# A helical minibinder against an elongation factor domain

The target was an EFTu/EF1A C-terminal domain-containing protein from a Flavobacteriales bacterium. Its site lay mostly in loops, with exposed nonpolar side chains bordered by serines and charged residues.

Target sequence: MSTSSEIFAQIAFLSTKNGGRSVPFGQGFSPKLVFDSSPCEYFTIFNLSDSDTLFPGDQIKLQLQIKGNPGIHLHKGASFILLEGQRTIGSGTIMDILSEQ

Starting binder, 93 residues: SEEEEKRRRFYQRLIPRLEDFKERNRGDPPRRRALAAMIDFARLVLAHIGAASAADHRFTMEMLNILEGGGPFDAVAAAVRAQRRRFRRAIRR

Modelled complex:
């Protein structure tokens, strides 16, 4: 039974004008992830170094951990949104599942 | 170095966003003061990027997170001006 999964995803962060963050973010950033197919929220950990920075409006591919057990919702091609509190700050698609623990 | 280029790109992208943010907040003087201090600091660091450190980046990110959370803006301005003085002293050694 896995308690976390590592994925490679393409993510589009909302621009500030479209309701995203006002400022960039970096190491320690831990948004919640919600699959389009389920209302459940999952904690994430982004794999960022102390020199990595993400800007609102960026479209990027990166590795992240999803904490918990999403079951059937975790598959290549799955779509999701990212939340900071109640605010949607981005969306993405799973490109590859790197590991499940 | 690759780390230096990452830092250079960060400050290059940050400055115009802070300038735009400042223009959008004409009715909020404390926020404008904090943003002005951040811009001034970021410009100084960019001009001396070889002296920039991971600690400067961490400090900048901490201040940005406080700005995102809505304050306290005058404390941010003061902290940023102090950091600018420390950075300026460091580049004179």
């Amino acid at each position: 039974m896995s308690t976390s999964s590592e994925i490679f995803a393409q993510i589009a962060f909302l621009s500030t004008k479209n309701g995203g963050r006002s400022v960039p973010f970096g190491q320690g950033f831990s948004p919640k992830l919600v699959f389009d197919s389920s209302p459940c929220e999952y904690f994430t950990i982004f794999n960022l170094s102390d020199s990595d920075t993400l800007f609102p409006g960026d479209q990027i591919k990166l590795q992240l951990q999803i904490k918990g057990n999403p079951g059937i919702h975790l598959h290549k091609g799955a779509s999701f949104i990212l939340l900071e509190g109640q605010r949607t700050i981005g969306s993405g698609t799973i490109m590859d599942i790197l590991s499940e623990q | 170095s690759e780390e230096e280029e990452k830092r250079r790109r960060f400050y290059q992208r940050l400055i115009p966003r802070l300038e735009d943010f400042k223009e959008r907040n004409r009715g909020d003087p404390p926020r404008r003061r904090a943003l002005a201090a951040m811009i001034d600091f970021a410009r100084l660091v960019l001009a001396h990027i070889g002296a920039a450190s991971a600690a400067d980046h961490r400090f900048t990110m901490e201040m940005l997170n406080i700005l995102e959370g809505g304050g306290p803006f005058d404390a941010v301005a003061a902290a940023v001006r102090a950091q600018r003085r420390r950075f300026r002293r460091a580049i004179r050694r």

The binder met the target's R21–F25 and D50–D58 stretches with helices 1 and 3. All structures and binding outcomes here were computed, and none was tested by experiment. Each variant made one change in the binder and was compared with the incumbent, the best design up to that point.

## The central patch and its edge

The computed result for L14Y was much weaker binding. The binder's leucine had rested against target P24, whereas the tyrosine variant could not be placed on the target with confidence. The larger ring may not have fitted, although no reliable contacts were available to show this.

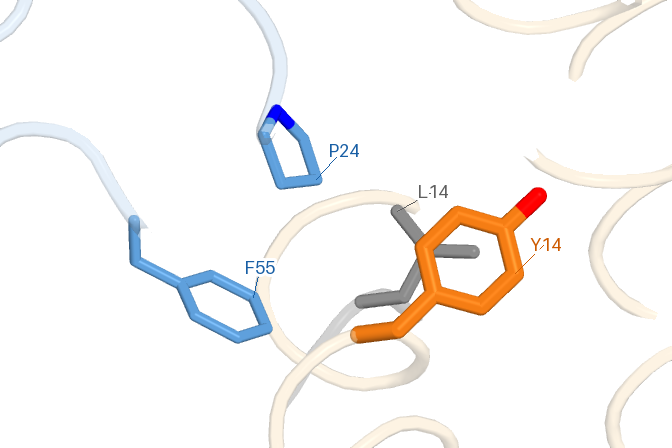
L14Y beside target P24 and F55, with the old side chain gray, the new one orange and target residues blue. Dashes in these pictures mark polar contacts in a single prediction; some don't hold up in repeat predictions, and the text doesn't count them.

R58Y merited a look because it impaired predicted binding. The arginine had only grazed target D50, while tyrosine lay against it and hydrogen-bonded to target D50 and Q27. Removing a positive charge near an aspartate may have outweighed those gains, and binder E68 also lost its hydrogen bond to the backbone of target V23.

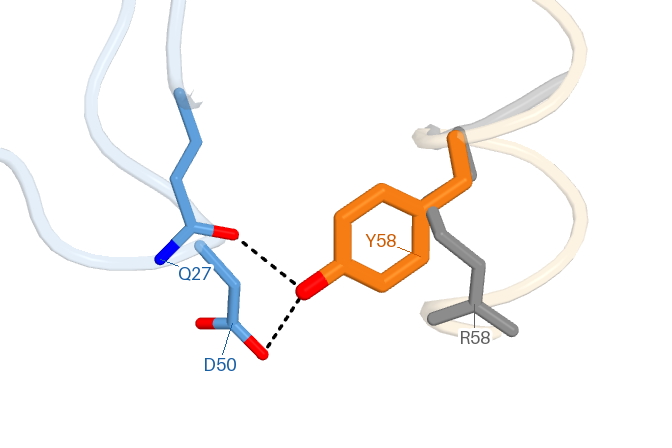
R58Y with target Q27 and D50.

Following H57F, the modelled complex was more stable, and this variant became the incumbent. Histidine had hydrogen-bonded to target T53 and the backbone of D50. Phenylalanine instead packed against target D50, S51 and T53, while binder F10 reached target P24 and binder M61 reached target T53. Close packing apparently served this polar loop better than the histidine's bonds.

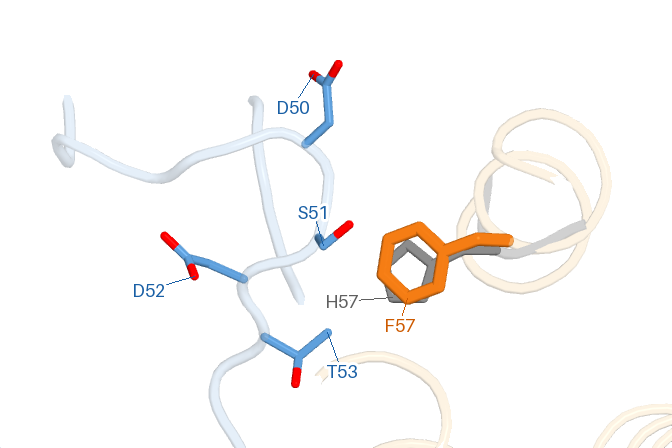
H57F with target D50, S51 and T53.

M61R was predicted to be strongly destabilizing for binding. Methionine had nestled against target F25 and T53. Arginine abandoned both for a salt bridge and a backbone hydrogen bond with target D50, which binder R58 also engaged. The new charge pairs seemed a poor exchange for nonpolar packing.

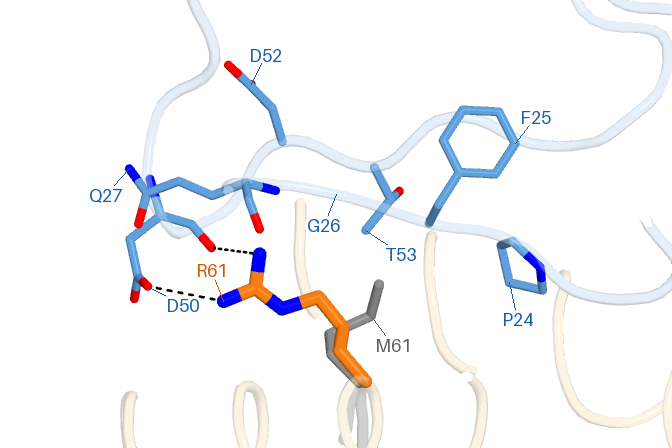
M61R with target F25, D50 and T53.

## Around the target's S51 loop

The outcome of E4R was a predicted gain in binding, and the change was carried forward alongside H57F. Neither side chain held a steady contact with the target, but new hydrogen bonds formed nearby: binder E3 to the backbone of target S51, binder K6 to target S49, and binder R7 to target S51. Replacing a negative charge with a positive one may have helped helix 1 settle beside this acidic loop.

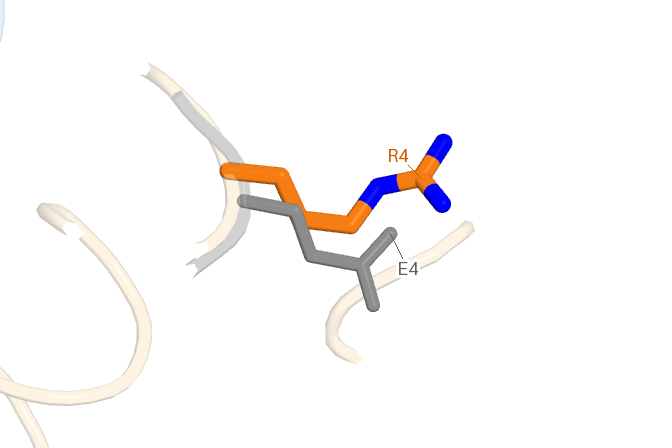
E4R, with no target residue close enough to be drawn.

For F57T, the computed binding was far weaker. Phenylalanine had covered target S51 and T53, but threonine only brushed target D50 and T53, and the binder's E3 and K6 lost some of their hold on the loop. The side chain was probably too short to fill the space.

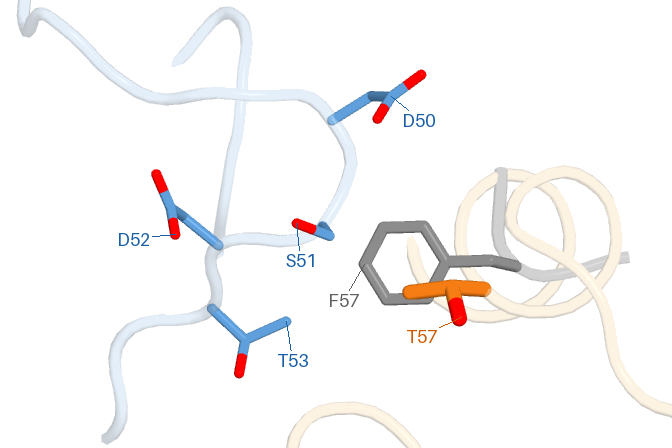
F57T with target D50, S51 and T53.

F57W was of interest because it sharply impaired predicted binding. Tryptophan kept the packing against target S51 and T53 and added D50. However, the helix 1 hydrogen bonds gained with E4R disappeared, and binder E3 came near the like charge of target D50. The larger ring may have shifted the binder on the loop.

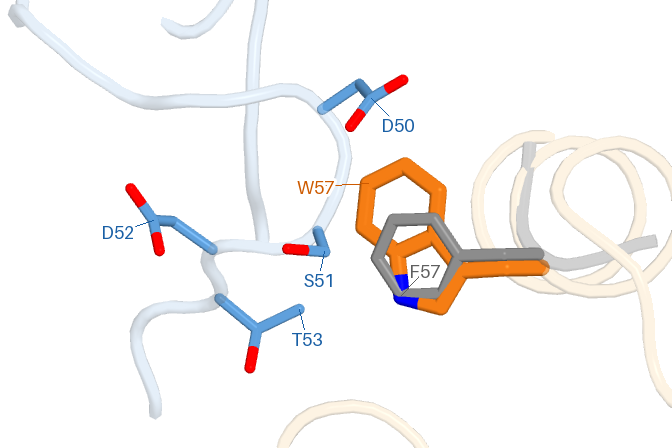
F57W with target D50, S51 and T53.

## The face around target P24 and F55

After L14F, the modelled complex was much less stable. Phenylalanine touched target P24 just as leucine had, so the contacts did not explain the loss. Taken with L14Y, it suggested that an aromatic ring fitted poorly here, with or without a hydroxyl.

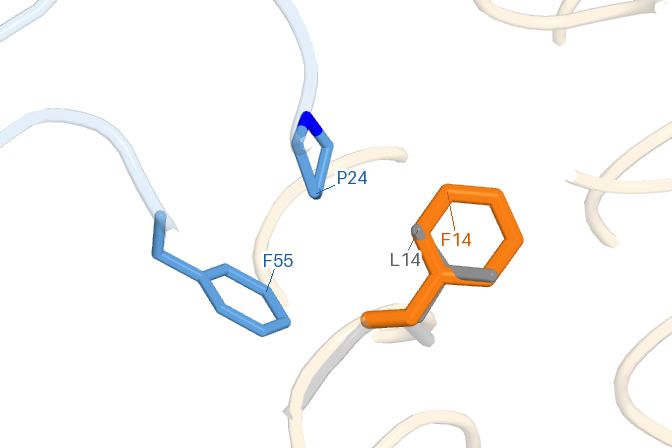
L14F with target P24 and F55.

The predicted verdict on R13K was a large destabilization of binding. Arginine had both leaned on target F55 and formed a salt bridge with target D58. Lysine kept only the packing, and contacts near target S51 were lost too. Positive charge alone seemed insufficient without arginine's reach and broad guanidinium group.

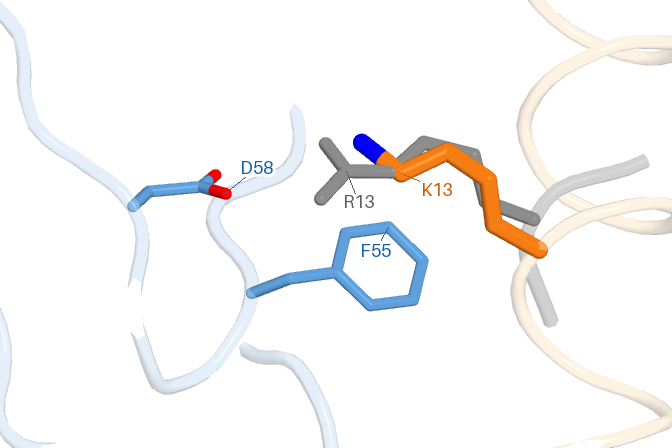
R13K with target F55 and D58.

M61Q resulted in a large predicted loss of binding. Methionine's fit against target F25 and T53 gave way to a complex with no dependable arrangement. Since glutamine is similar in length, this result and M61R pointed to a need for nonpolar character.

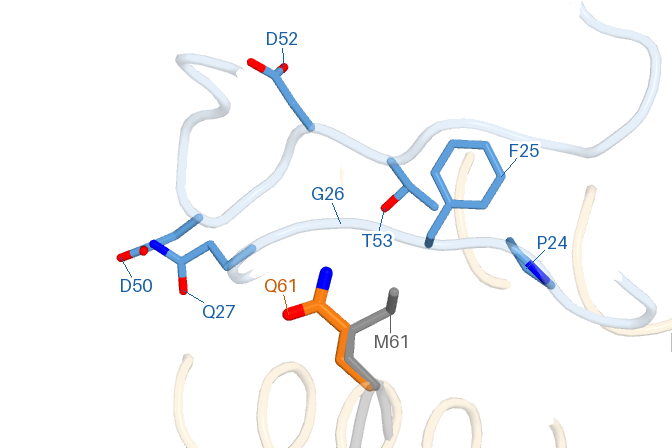
M61Q with target F25 and T53.

## The two ends of the interface

Computation gave weaker binding for E68P. Glutamate had packed along target R21, S22 and V23, hydrogen-bonded to the backbone of the latter two, and formed a salt bridge with target R87, despite the like charge of target E84 nearby. Proline retained only the packing against S22 and V23. The missing carboxylate probably accounted for the loss.

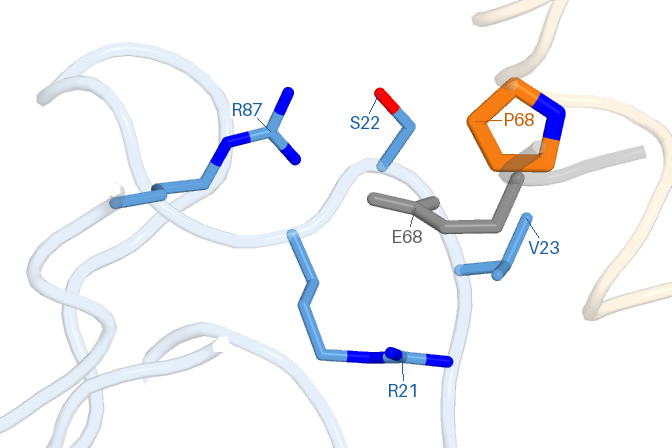
E68P with target R21, S22, V23 and R87.

N65V deserved attention because it reduced predicted binding. Asparagine had hydrogen-bonded to target R21, whereas valine made no lasting contact. At the other end of the interface, the bonds gained with E4R vanished, although binder K6 found a new one to target S51. Either the local loss or this rearrangement could have been responsible.

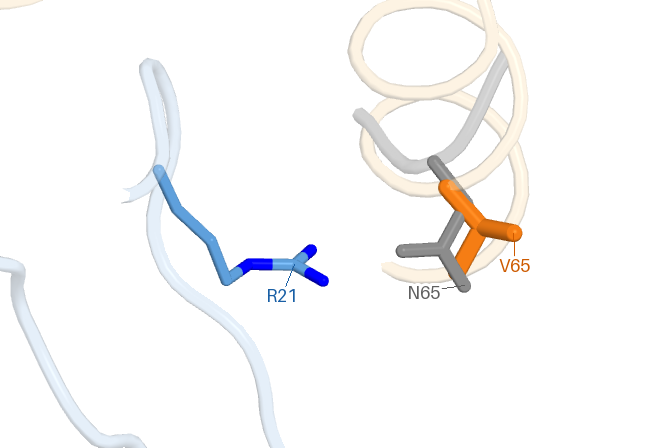
N65V with target R21.

Following K6R, the complex was predicted to be far less stable. Lysine had hydrogen-bonded to target S49, packed against target S51 and formed a salt bridge with target D52. Arginine merely skimmed S51, and binder E3 and R7 lost their bonds to that serine. The bulkier tip apparently could not occupy lysine's niche.

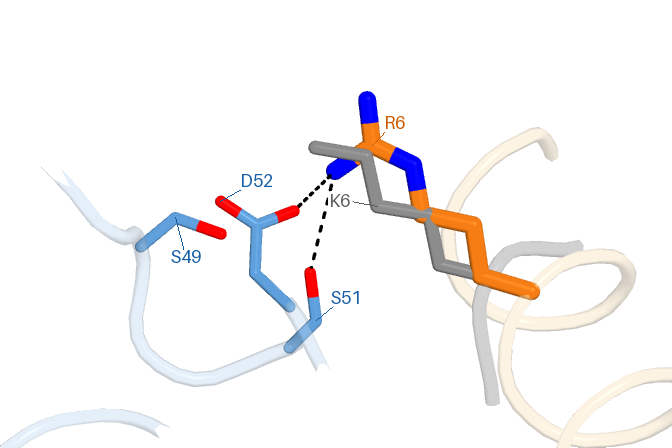
K6R with target S49, S51 and D52.

E68F was computed to be strongly destabilizing for binding. Phenylalanine lay against target S22 and V23 but could supply neither glutamate's backbone hydrogen bonds nor its salt bridge. Binder L14 also parted from target P24, and binder L64 from target V23, suggesting that the ring disturbed neighbouring packing.

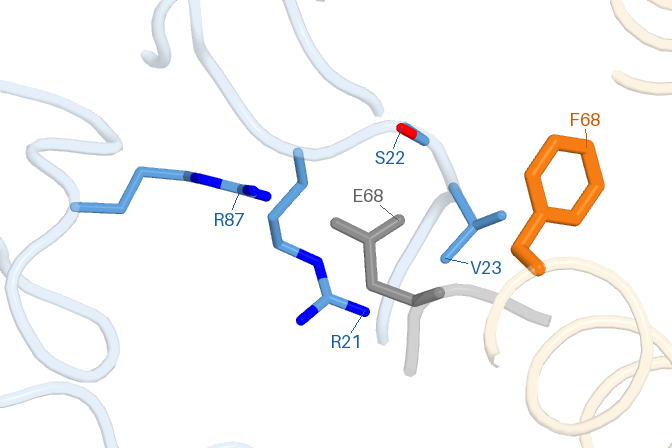
E68F with target S22, V23 and R87.

## Side chains on either side of target F55

The outcome of F57H, a return to the starting residue, was a large predicted loss of binding. Histidine recovered its hydrogen bonds to target D50 and T53, yet binder E3 and K6 lost contacts with the same loop. This supported the inference that phenylalanine's nonpolar ring seated the loop better.

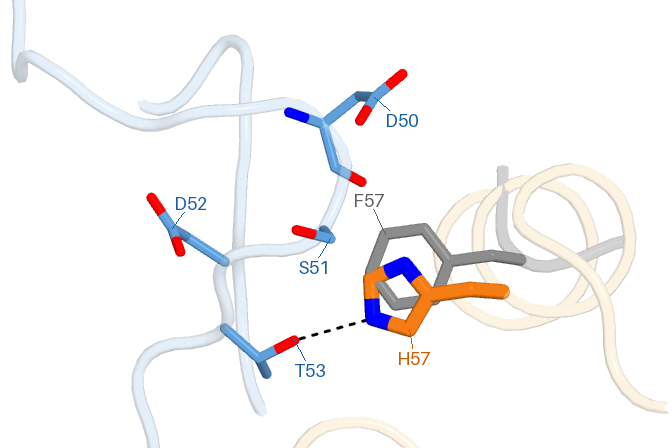
F57H with target D50, S51 and T53.

The computed result for R17H was tighter binding, and it joined H57F and E4R in the incumbent. Histidine preserved arginine's packing against target F55 and P56, but traded a hydrogen bond to target T16 for one to the backbone of target S22. The compact ring may have linked the two loops more snugly. The gain came even though binder N65 lost its bond to target R21.

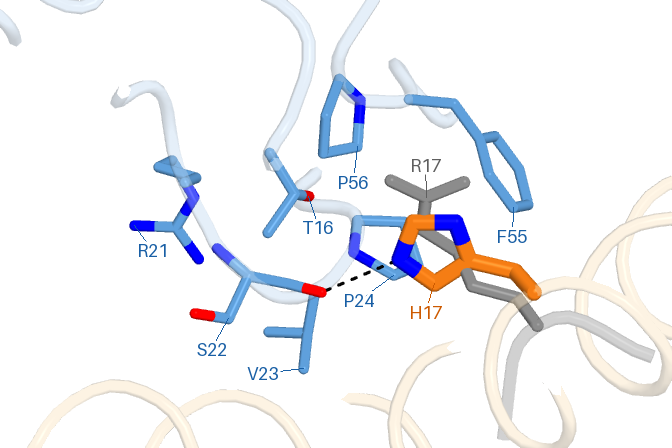
R17H with target T16, S22, F55 and P56.

## The charged rim

E68I was worth examining because it greatly impaired predicted binding. Isoleucine touched target R21 and V23 but, like proline and phenylalanine, gave up the backbone hydrogen bonds and the salt bridge to target R87. Escaping the like charge of target E84 apparently did not compensate.

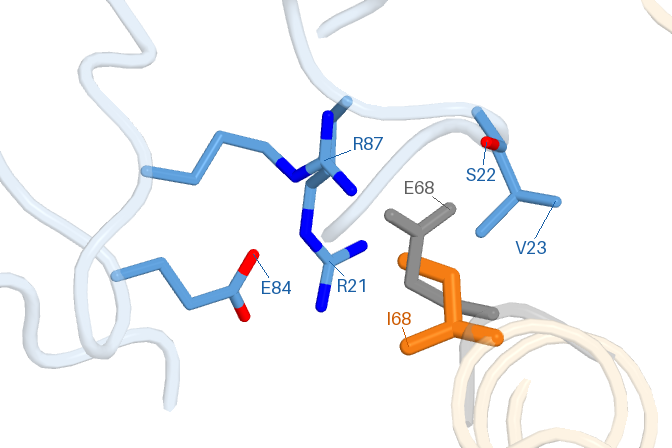
E68I with target R21, V23, E84 and R87.

With R13V, the modelled complex became much less stable. Valine still touched target F55, and binder L14 now did so too, but the salt bridge to target D58 was gone and binder F10 left target P24. As with lysine, packing against F55 without that bridge seemed inadequate.

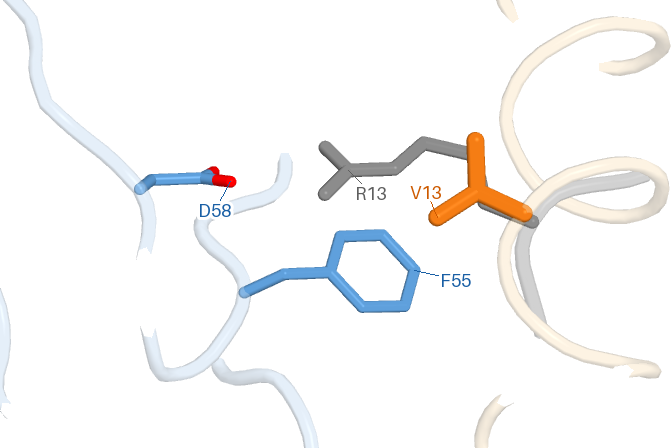
R13V with target F55 and D58.

K6R, now tried with R17H in place, was predicted to destabilize binding, though less severely than before. Arginine hydrogen-bonded to target S51 but lost lysine's links to target S49 and D52. Binder E3 and R7 again released S51, suggesting that this cluster depended on lysine's shape as well as its charge.

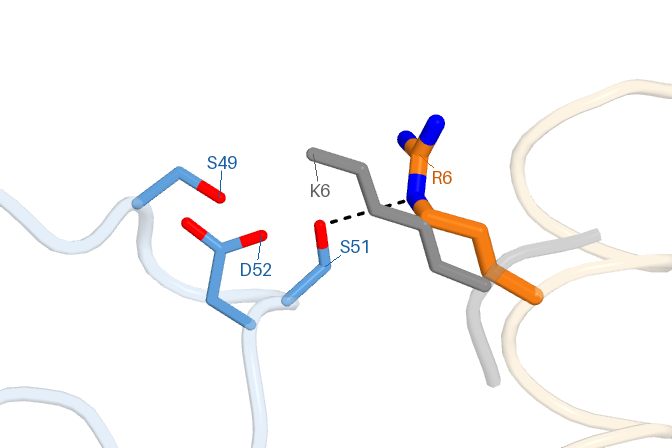
K6R with target S49, S51 and D52.

## What the target asked of a binder

The best design combined E4R, R17H and H57F. Its interface was modelled with confidence, and its predicted binding was far better than that of the starting design.

Final binder: SEEREKRRRFYQRLIPHLEDFKERNRGDPPRRRALAAMIDFARLVLAHIGAASAADFRFTMEMLNILEGGGPFDAVAAAVRAQRRRFRRAIRR

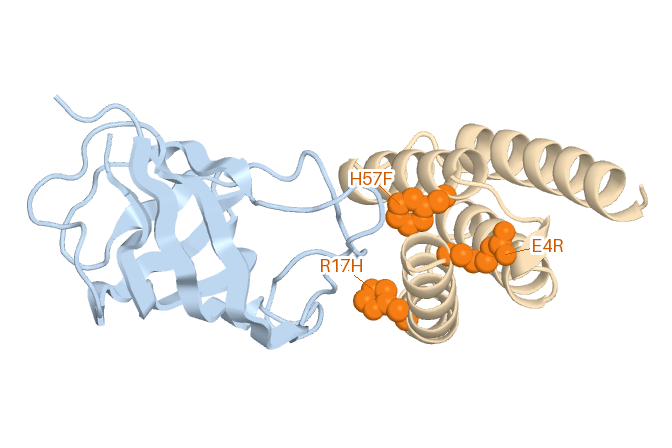
The final complex, with the target pale blue, the binder pale orange and side chains that differ from the start shown as orange spheres.

At the centre, the predictions favored closely fitted nonpolar side chains on the binder: L14 against target P24, M61 against target F25 and T53, and F57 against target S51 and T53. Binder F10, F21 and L64 completed the packing but were never varied. Binder position 17 did better with a compact ring that could also hydrogen-bond to the target's backbone.

At the rim, the predictions favored specific charge pairs: binder K6 with target D52, binder R13 with target D58, and binder E68 with target R87, where the carboxylate could also bond to the neighbouring loop's backbone. Arginine was preferred to glutamate at binder position 4 despite making no steady contact, and binder R58 and N65 were better kept than given the replacements tried.

The predictions argued against aromatic rings at binder position 14, polar side chains at 61, histidine, threonine or tryptophan at 57, and nonpolar residues at 68. Even swapping lysine and arginine at positions 6 and 13 was disfavored, since keeping the charge did not keep the salt bridge.